# Side-chain swaps in a minibinder against a Puniceispirillum protein-tyrosine-phosphatase

The target was a protein-tyrosine-phosphatase from Puniceispirillum, with the sequence: MSIDKPFWNRLDIASLDGADKTGNLGAVLLASCPGLRAHSTATDSDIKDDVERLAAAGADFVLSLIEADDRTRLGVTALDDMIAAVGLENASFPIRDHGVPPKEQTTELEQLLDGVEARIRNGKTIVIHCQAGLGRTGMIAGILLRRFGIDGETAIKTIRQIRLGSIETSAQEDFVKGWG

The starting minibinder had the sequence: MEEMIAVFSPEARKLAKGVYEVIKDRPRALKLFLAIAKESKGDPELADESLDRLLIRYLSPKKIEAYKKYMQ

The two are predicted to dock like this:
Amino acid sequence: MSIDKPFWNRLDIASLDGADKTGNLGAVLLASCPGLRAHSTATDSDIKDDVERLAAAGADFVLSLIEADDRTRLGVTALDDMIAAVGLENASFPIRDHGVPPKEQTTELEQLLDGVEARIRNGKTIVIHCQAGLGRTGMIAGILLRRFGIDGETAIKTIRQIRLGSIETSAQEDFVKGWG
Amino acid sequence: MEEMIAVFSPEARKLAKGVYEVIKDRPRALKLFLAIAKESKGDPELADESLDRLLIRYLSPKKIEAYKKYMQ
């Protein structure tokens, strides 16, 4: 396990059959939370290094799906400050671990994804992360693929091929399939 | 068992064995481990990367240290 290897996988919507390719499509990076290490407790230096690696990989915008409790538990309370320090934009849409967005947040989620989609169509690279970049991250990436015209079953399959273990629960799977 | 472990690079197999032994009774972690073994499609680099994500998802650094003794 090497710190030099990417902690993200790249999803190129432009390469997907059946996707709506209007615009100059940027990429999506499906990532674990910056700063997390398999072998040690995260430090502020680890967070800074990982955020700089995302910027060097061409990231323009970070969507964080972790809750405030997650940030405390994982030791990543400095994350937003570190993202801002390298000049990246970010937004937060907290989702309960192993969960799905609550129904009352549907409009907020759609508005957020409108902005994400517009960035992608303008050539921007978007990072989506939760803790390990699997459940919540895979679910939101699946919704995003649905917005680009890919059906739910194909979206789930595509994301799992790119990042093994993505979309961890049947509720998350159903959320992707039932979107729209 | 050894067929599942063989999907990993030779360098990662001891760790993978130790991880399996600790997580095999934890349903969500076991599900991910089995998915790595089944879906890596003979790509050890993909298997190794996916194991790293399993560790981040389900295992604390202290528990990983305990696994290392099984690699002796």

All structures and binding outcomes described here were predicted by computer rather than measured.

1. The first round put tyrosine in place of the binder's Arg57, in helix 4. The arginine had formed salt bridges with the target's Asp97 and Glu168, hydrogen-bonded to His98 and rested against Ala132 and Glu168. The predicted verdict was a large loss, and the starting design remained the baseline. The variant could not be placed reliably on the target, probably because a neutral ring could not replace a positive charge between acidic residues.

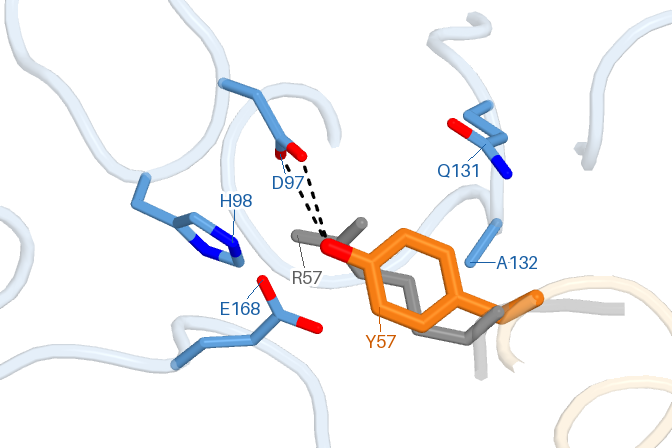
Tyrosine (orange) in place of binder Arg57 (gray), with the target's Asp97, His98, Gln131, Ala132 and Glu168 in blue. Dashes in these pictures mark polar contacts in a single prediction; a bond that most other predictions lack is treated as absent in the text.

2. Proline was put in place of Leu59, a binder loop residue with no consistent target contact. After this swap, the binder was predicted to hold the target more tightly than the baseline did, and the proline was kept. It only grazed the target's Gln131, while binder Ile56 gained contact with target Arg37 and binder Pro61 lost contact with target Ser40. Proline restricts the backbone, so it may have helped by stiffening the loop after helix 4.

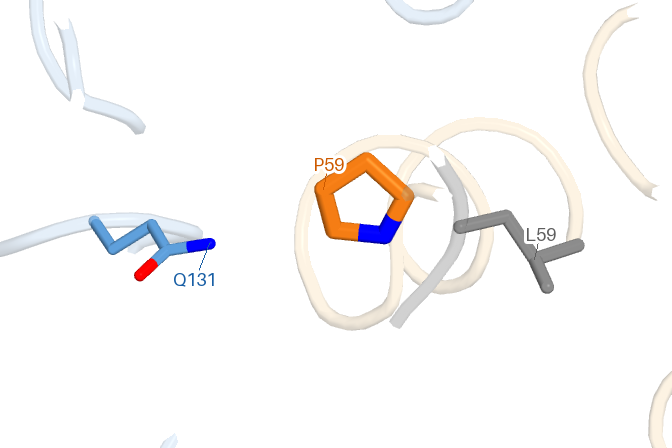
Proline in place of binder Leu59, with the target's Gln131.

3. Lysine was tried in place of binder Arg57, which now hydrogen-bonded to the target's Gln131 through a backbone contact, besides engaging Asp97, His98, Ala132 and Glu168. The swap was a loss for predicted binding and was dropped. Lysine retained the salt bridges but lost the hydrogen bonds to His98 and Gln131, and its charge lay near the target's Arg136. Positive charge alone therefore seemed insufficient.

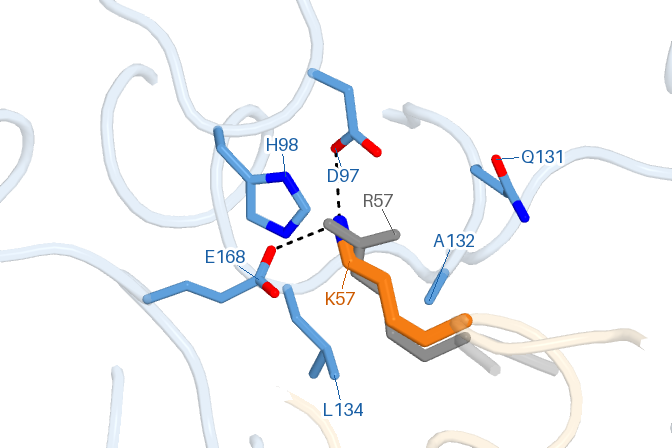
Lysine in place of binder Arg57, with the target's Asp97, His98, Gln131, Ala132, Leu134 and Glu168.

4. Tryptophan was put in place of binder Arg57, the partner of the target's Asp97, His98 and Glu168. When it was introduced into the baseline, modelled binding declined sharply, and arginine stayed. No dependable bound arrangement emerged. As with tyrosine, aromatic bulk apparently could not stand in for arginine's charge and hydrogen bonds.

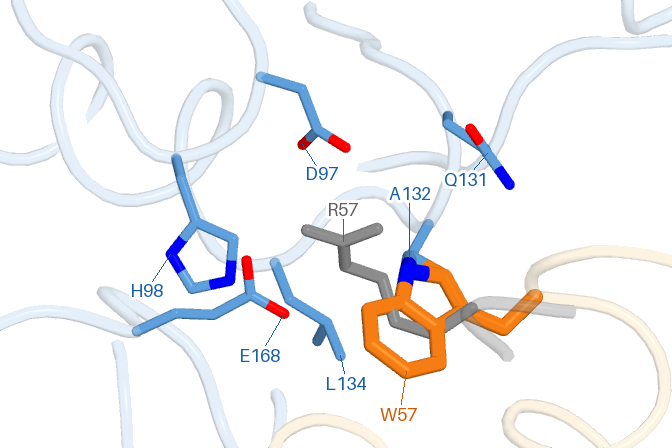
Tryptophan in place of binder Arg57, with the target's Asp97, His98, Gln131, Ala132, Leu134 and Glu168.

5. This round combined aspartate in place of binder Glu39, a helix 3 residue lying against target Leu164, with lysine in place of Arg57, which bridged the target's Asp97 and Glu168. Adding the pair was expected to make binding weaker, and neither was retained. Asp39 still met Leu164, while Lys57 again gave up the hydrogen bonds to target His98 and Gln131. Lysine alone had already caused a setback, so the aspartate's effect remained unclear.

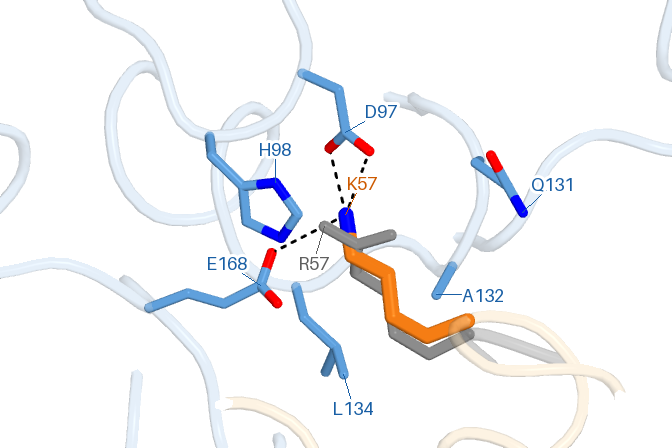
Lysine in place of binder Arg57, with the target's Asp97, His98, Gln131, Ala132, Leu134 and Glu168.

6. Glutamate was put in place of binder Asp52, which lay in helix 4 against the target's Met1. Evaluation suggested better binding in the model, and the variant became the baseline. Glu52 made only glancing contact with target Met1 and Ala38. The swap preserved the charge and lengthened the side chain, but these contacts did not explain the gain.

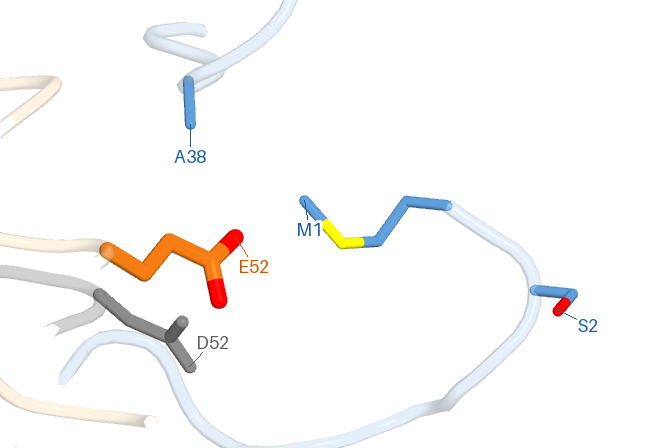
Glutamate in place of binder Asp52, with the target's Met1, Ser2 and Ala38.

7. Threonine was tried in place of binder Ser50, a helix 4 residue that just brushed the target's Leu164. The computed verdict was roughly neutral, and serine was retained. Threonine sat more fully against Leu164, presumably through its extra methyl group, but the added packing brought no evident benefit.

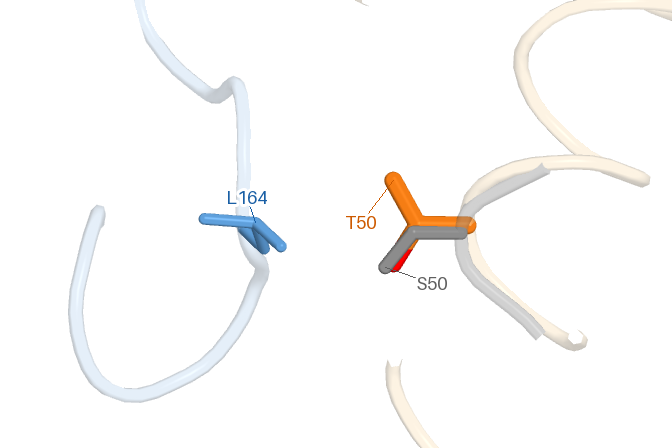
Threonine in place of binder Ser50, with the target's Leu164.

8. With Glu52 present in the binder, lysine was again put in place of Arg57, which still engaged the target's Asp97, His98, Gln131, Ala132 and Glu168. After the swap, the binder was predicted to hold on far more loosely than the baseline, which stood. The salt bridges survived, but the hydrogen bonds at this position did not, and lysine approached target Arg136. Binder Ile56 gained contact with Gln131, while binder Lys31 lost its hydrogen bond to the Glu168 backbone, which may have deepened the loss.

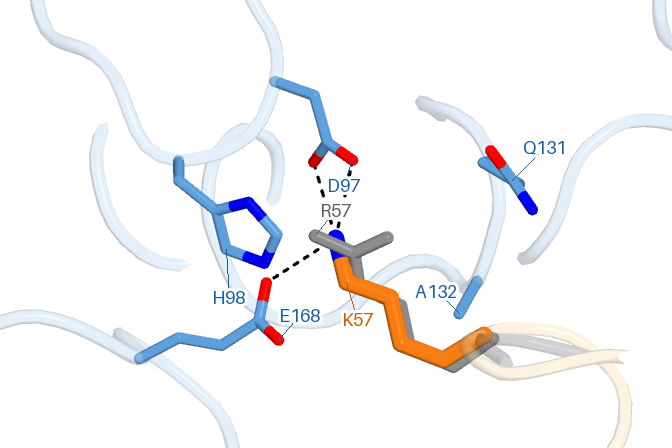
Lysine in place of binder Arg57, with the target's Asp97, His98, Gln131, Ala132 and Glu168.

9. The binder received asparagine in place of Arg53 in helix 4 and arginine in place of Lys68 in helix 5. Arg53 had hydrogen-bonded to target Asn9 and pressed against the similarly charged Arg163, while Lys68 had skimmed target His39. The pair was a gain for predicted binding, and both were carried forward. Asn53 lightly touched target Ala132 and Arg163, and Arg68 hydrogen-bonded to the His39 backbone. Binder Ser50 and Glu52 also settled against target Leu164 and Met1, respectively. A compact, neutral residue beside Arg163 may have helped, as may the new hydrogen bond, but neither swap was tested alone.

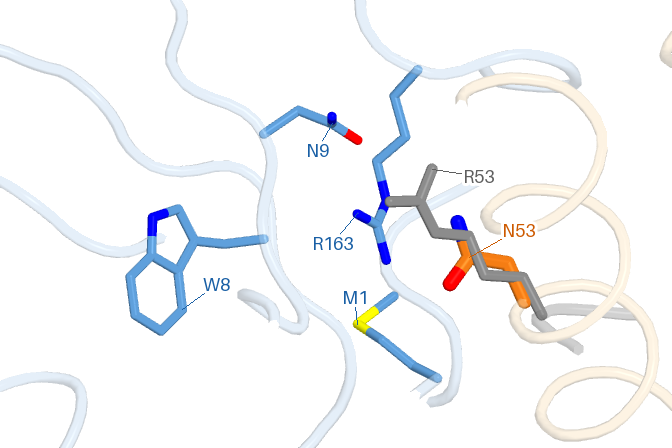
Asparagine in place of binder Arg53, with the target's Met1, Trp8, Asn9 and Arg163.

10. Lysine was next put in place of binder Arg57, whose contacts with the target's Asp97, His98, Gln131, Ala132 and Glu168 had persisted. When it entered the new baseline, predicted binding declined, and it was discarded. Lysine kept the salt bridges but lost His98 and Gln131 and sat near target Arg136, and binder Lys31 lost its bond to the Glu168 backbone. Arginine's broader hydrogen-bonding group apparently still mattered.

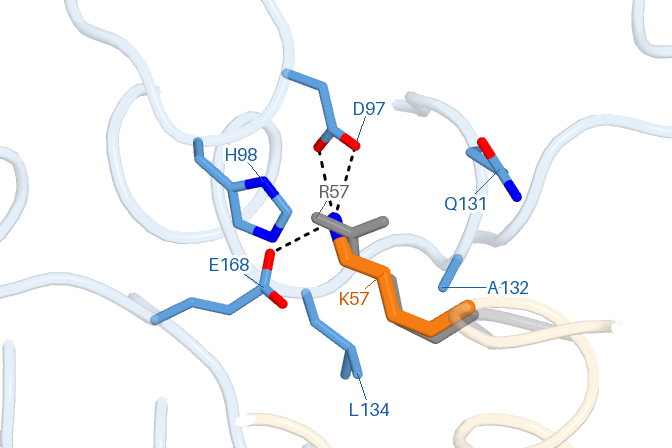
Lysine in place of binder Arg57, with the target's Asp97, His98, Gln131, Ala132, Leu134 and Glu168.

11. Aspartate was put in place of binder Asn53, which lay at the edge of contact with the target's Ala132 and Arg163. Adding it was expected to make binding much weaker, so asparagine stayed. The variant had no trustworthy placement on the target, although an acid might have seemed a natural partner for Arg163. One possible reason was the cost of stripping water from a charged group without forming a good salt bridge.

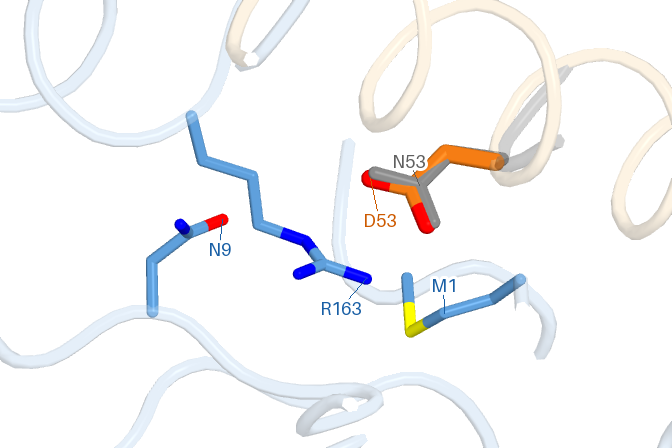
Aspartate in place of binder Asn53, with the variant laid onto the earlier design's pose beside the target's Met1, Asn9 and Arg163.

12. Glutamate was tried in place of binder Pro59, the loop residue that grazed target Gln131. The calculation suggested poorer binding, and proline was retained. Glu59 found no lasting partner, and the binder's Lys31, Leu32 and Glu52 lost their respective contacts with target Glu168, Leu134 and Met1. Since proline had outperformed both leucine and glutamate, its value probably lay in shaping the loop.

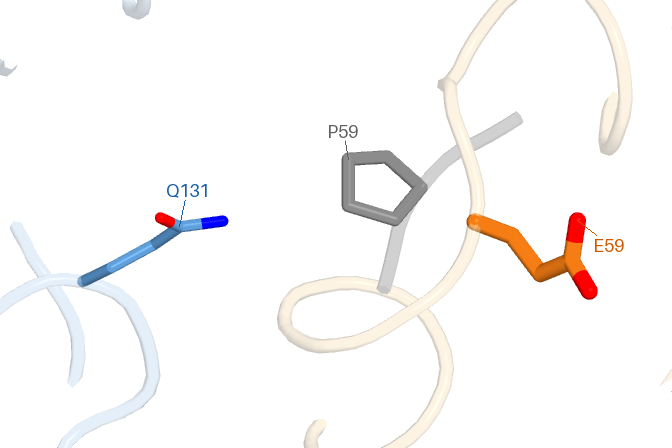
Glutamate in place of binder Pro59, with the target's Gln131.

13. Glutamine was put in place of binder Asn53, lengthening an amide that had only lightly met the target's Ala132 and Arg163. The predicted verdict was a loss, and the baseline was unchanged. Gln53 leaned on Arg163, as the original arginine had. Together with the aspartate result, this suggested that the position suited a side chain that was both short and uncharged.

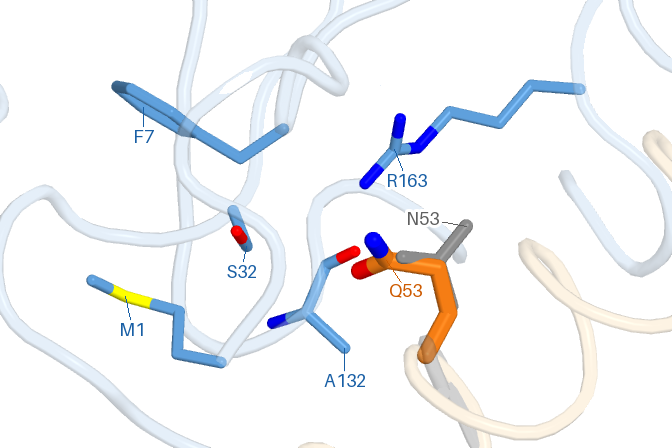
Glutamine in place of binder Asn53, with the target's Met1, Phe7, Ser32, Ala132 and Arg163.

14. Leucine was put in place of Lys41, a binder loop residue in marginal contact with target Gln161. After this swap, the modelled binder held on more loosely than the baseline, and lysine stayed. Leu41 made no persistent target contact, and binder Lys31, Leu32 and Tyr67 lost their respective contacts with target Glu168, Leu134 and Ala38. These scattered changes hinted at a shift in how the binder sat, although the local contacts did not show why.

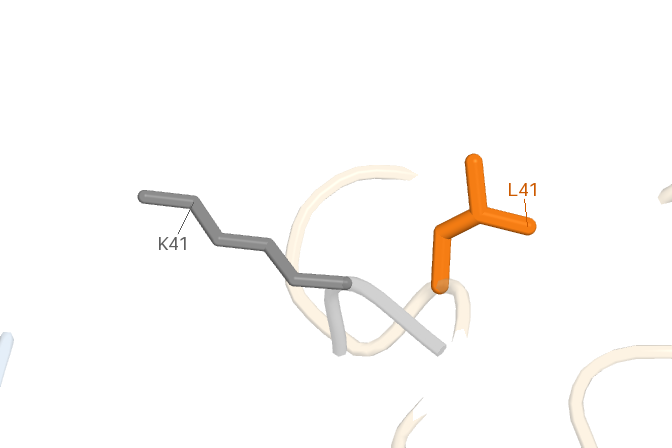
Leucine in place of binder Lys41, with the old binder laid onto the new pose and no target residue close enough to be drawn.

15. The binder received glycine in place of Ser50, which rested on target Leu164, and lysine in place of Arg57, the partner of target Asp97 and Glu168. The combination was a loss for computed binding and was set aside. Gly50 lost Leu164, and binder Lys31 lost its bond to the Glu168 backbone. This time lysine kept the hydrogen bonds to target His98 and Gln131 as well as the salt bridges, but it still lay near target Arg136. Repulsion there may have contributed, and the glycine's share could not be isolated.

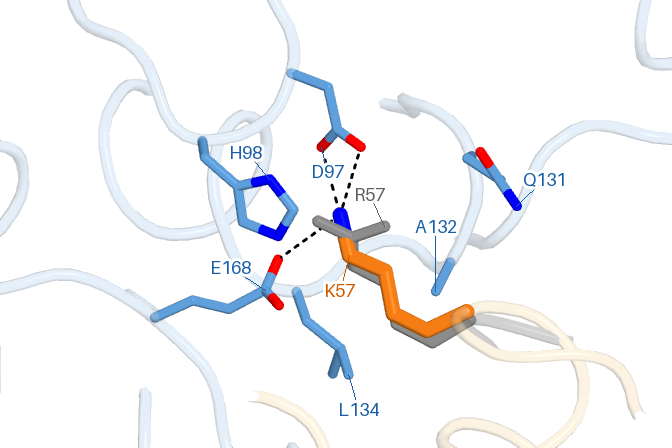
Lysine in place of binder Arg57, with the target's Asp97, His98, Gln131, Ala132, Leu134 and Glu168.

16. Tyrosine was tried in place of binder Leu55, which sat in helix 4 against the target's Ala38. When it was introduced, predicted binding declined, and leucine was kept. Tyr55 also lay against Ala38, so the contacts did not account for the difference, though the larger, more polar ring may have fitted less comfortably.

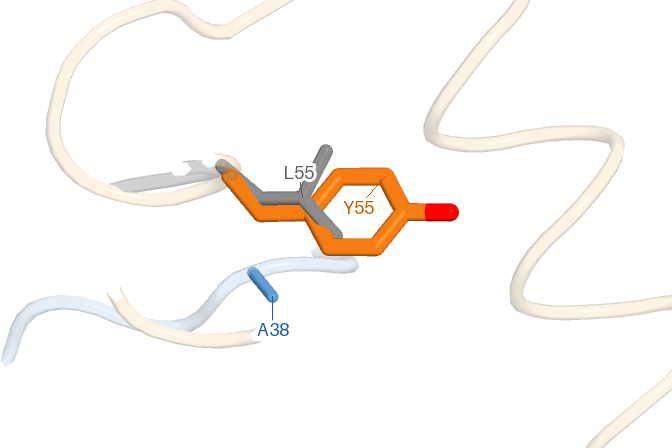
Tyrosine in place of binder Leu55, with the target's Ala38.

17. Proline was put in place of binder Leu32, a helix 3 residue in hydrophobic contact with target Leu134. Adding it was expected to make binding far weaker, and it was rejected. Pro32 had no stable target contact, and neighbouring Lys31 lost its bond to the target's Glu168 backbone, although binder Ile56 gained contact with target Ala38. Lacking a backbone amide hydrogen, proline probably disturbed the helix as well as removing the leucine's packing.

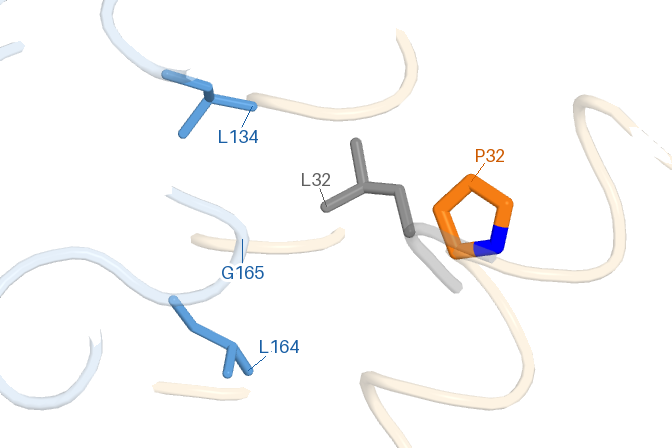
Proline in place of binder Leu32, with the target's Leu134, Leu164 and Gly165.

18. Isoleucine was put in place of binder Arg28, which reached from helix 3 to lie against target His98. The prediction pointed to much poorer binding, and arginine was retained. Ile28 had no regular contact with the target, and the bond from binder Lys31 to the target's Glu168 backbone disappeared. The shorter, branched side chain probably could not span the distance to His98.

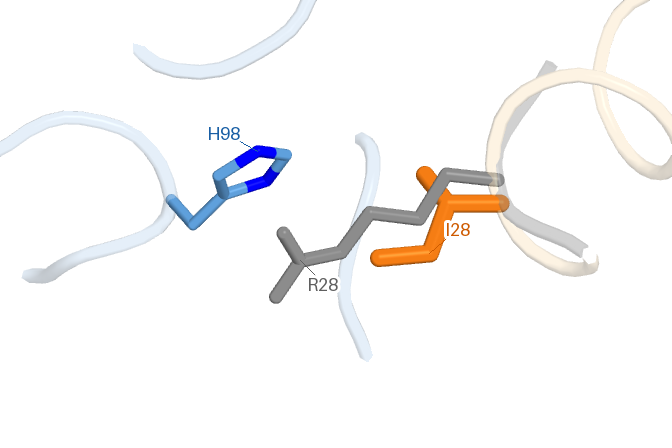
Isoleucine in place of binder Arg28, with the target's His98.

The best design overall was the baseline established in round 9, which was predicted to bind far better than the start and had a confidently modelled interface. It carried glutamate in place of Asp52, asparagine in place of Arg53, proline in place of Leu59 and arginine in place of Lys68.

Its sequence was: MEEMIAVFSPEARKLAKGVYEVIKDRPRALKLFLAIAKESKGDPELADESLENLLIRYPSPKKIEAYRKYMQ

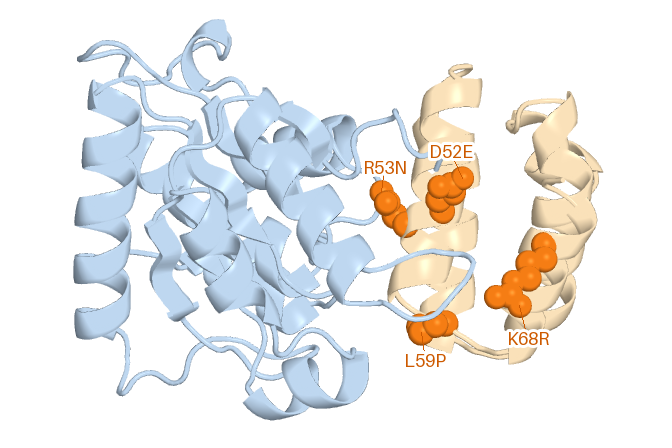
The whole final complex, with the target in pale blue, the binder in pale orange and the side chains that differ from the start as orange spheres.

Against this target, the predictions favoured above all an arginine at binder position 57, pairing with the target's Asp97 and Glu168 and hydrogen-bonding to His98 and Gln131. In helix 3, they favoured the long Arg28 against target His98 and the hydrophobic Leu32 against target Leu134. The hydrogen bond from binder Lys31 to the Glu168 backbone was missing from many poorer variants, although Lys31 itself was never swapped.

Along helix 4, the preferred binder residues were an aliphatic Leu55 against target Ala38, glutamate at 52 against target Met1, a short, neutral Asn53 near target Arg163, and serine or threonine at 50 beside target Leu164. The binder's loops did best with Pro59 and Lys41. In helix 5, Arg68 bonded to the backbone of target His39, but its benefit was seen only together with Asn53. Untested binder positions completed the modelled interface: Glu45 paired with target Lys5, Leu46 met Leu164, Ile56 met Leu36, Gln131 and Ala132, and Ile64 and Tyr67 lay against His39, with Tyr67 also reaching Ala38.

The predictions most strongly disfavoured aromatic rings at binder position 57, aspartate at 53, proline at 32 and isoleucine at 28. They also argued against lysine at 57 in every setting tried, and against glutamine at 53, tyrosine at 55, glutamate at 59 and leucine at 41.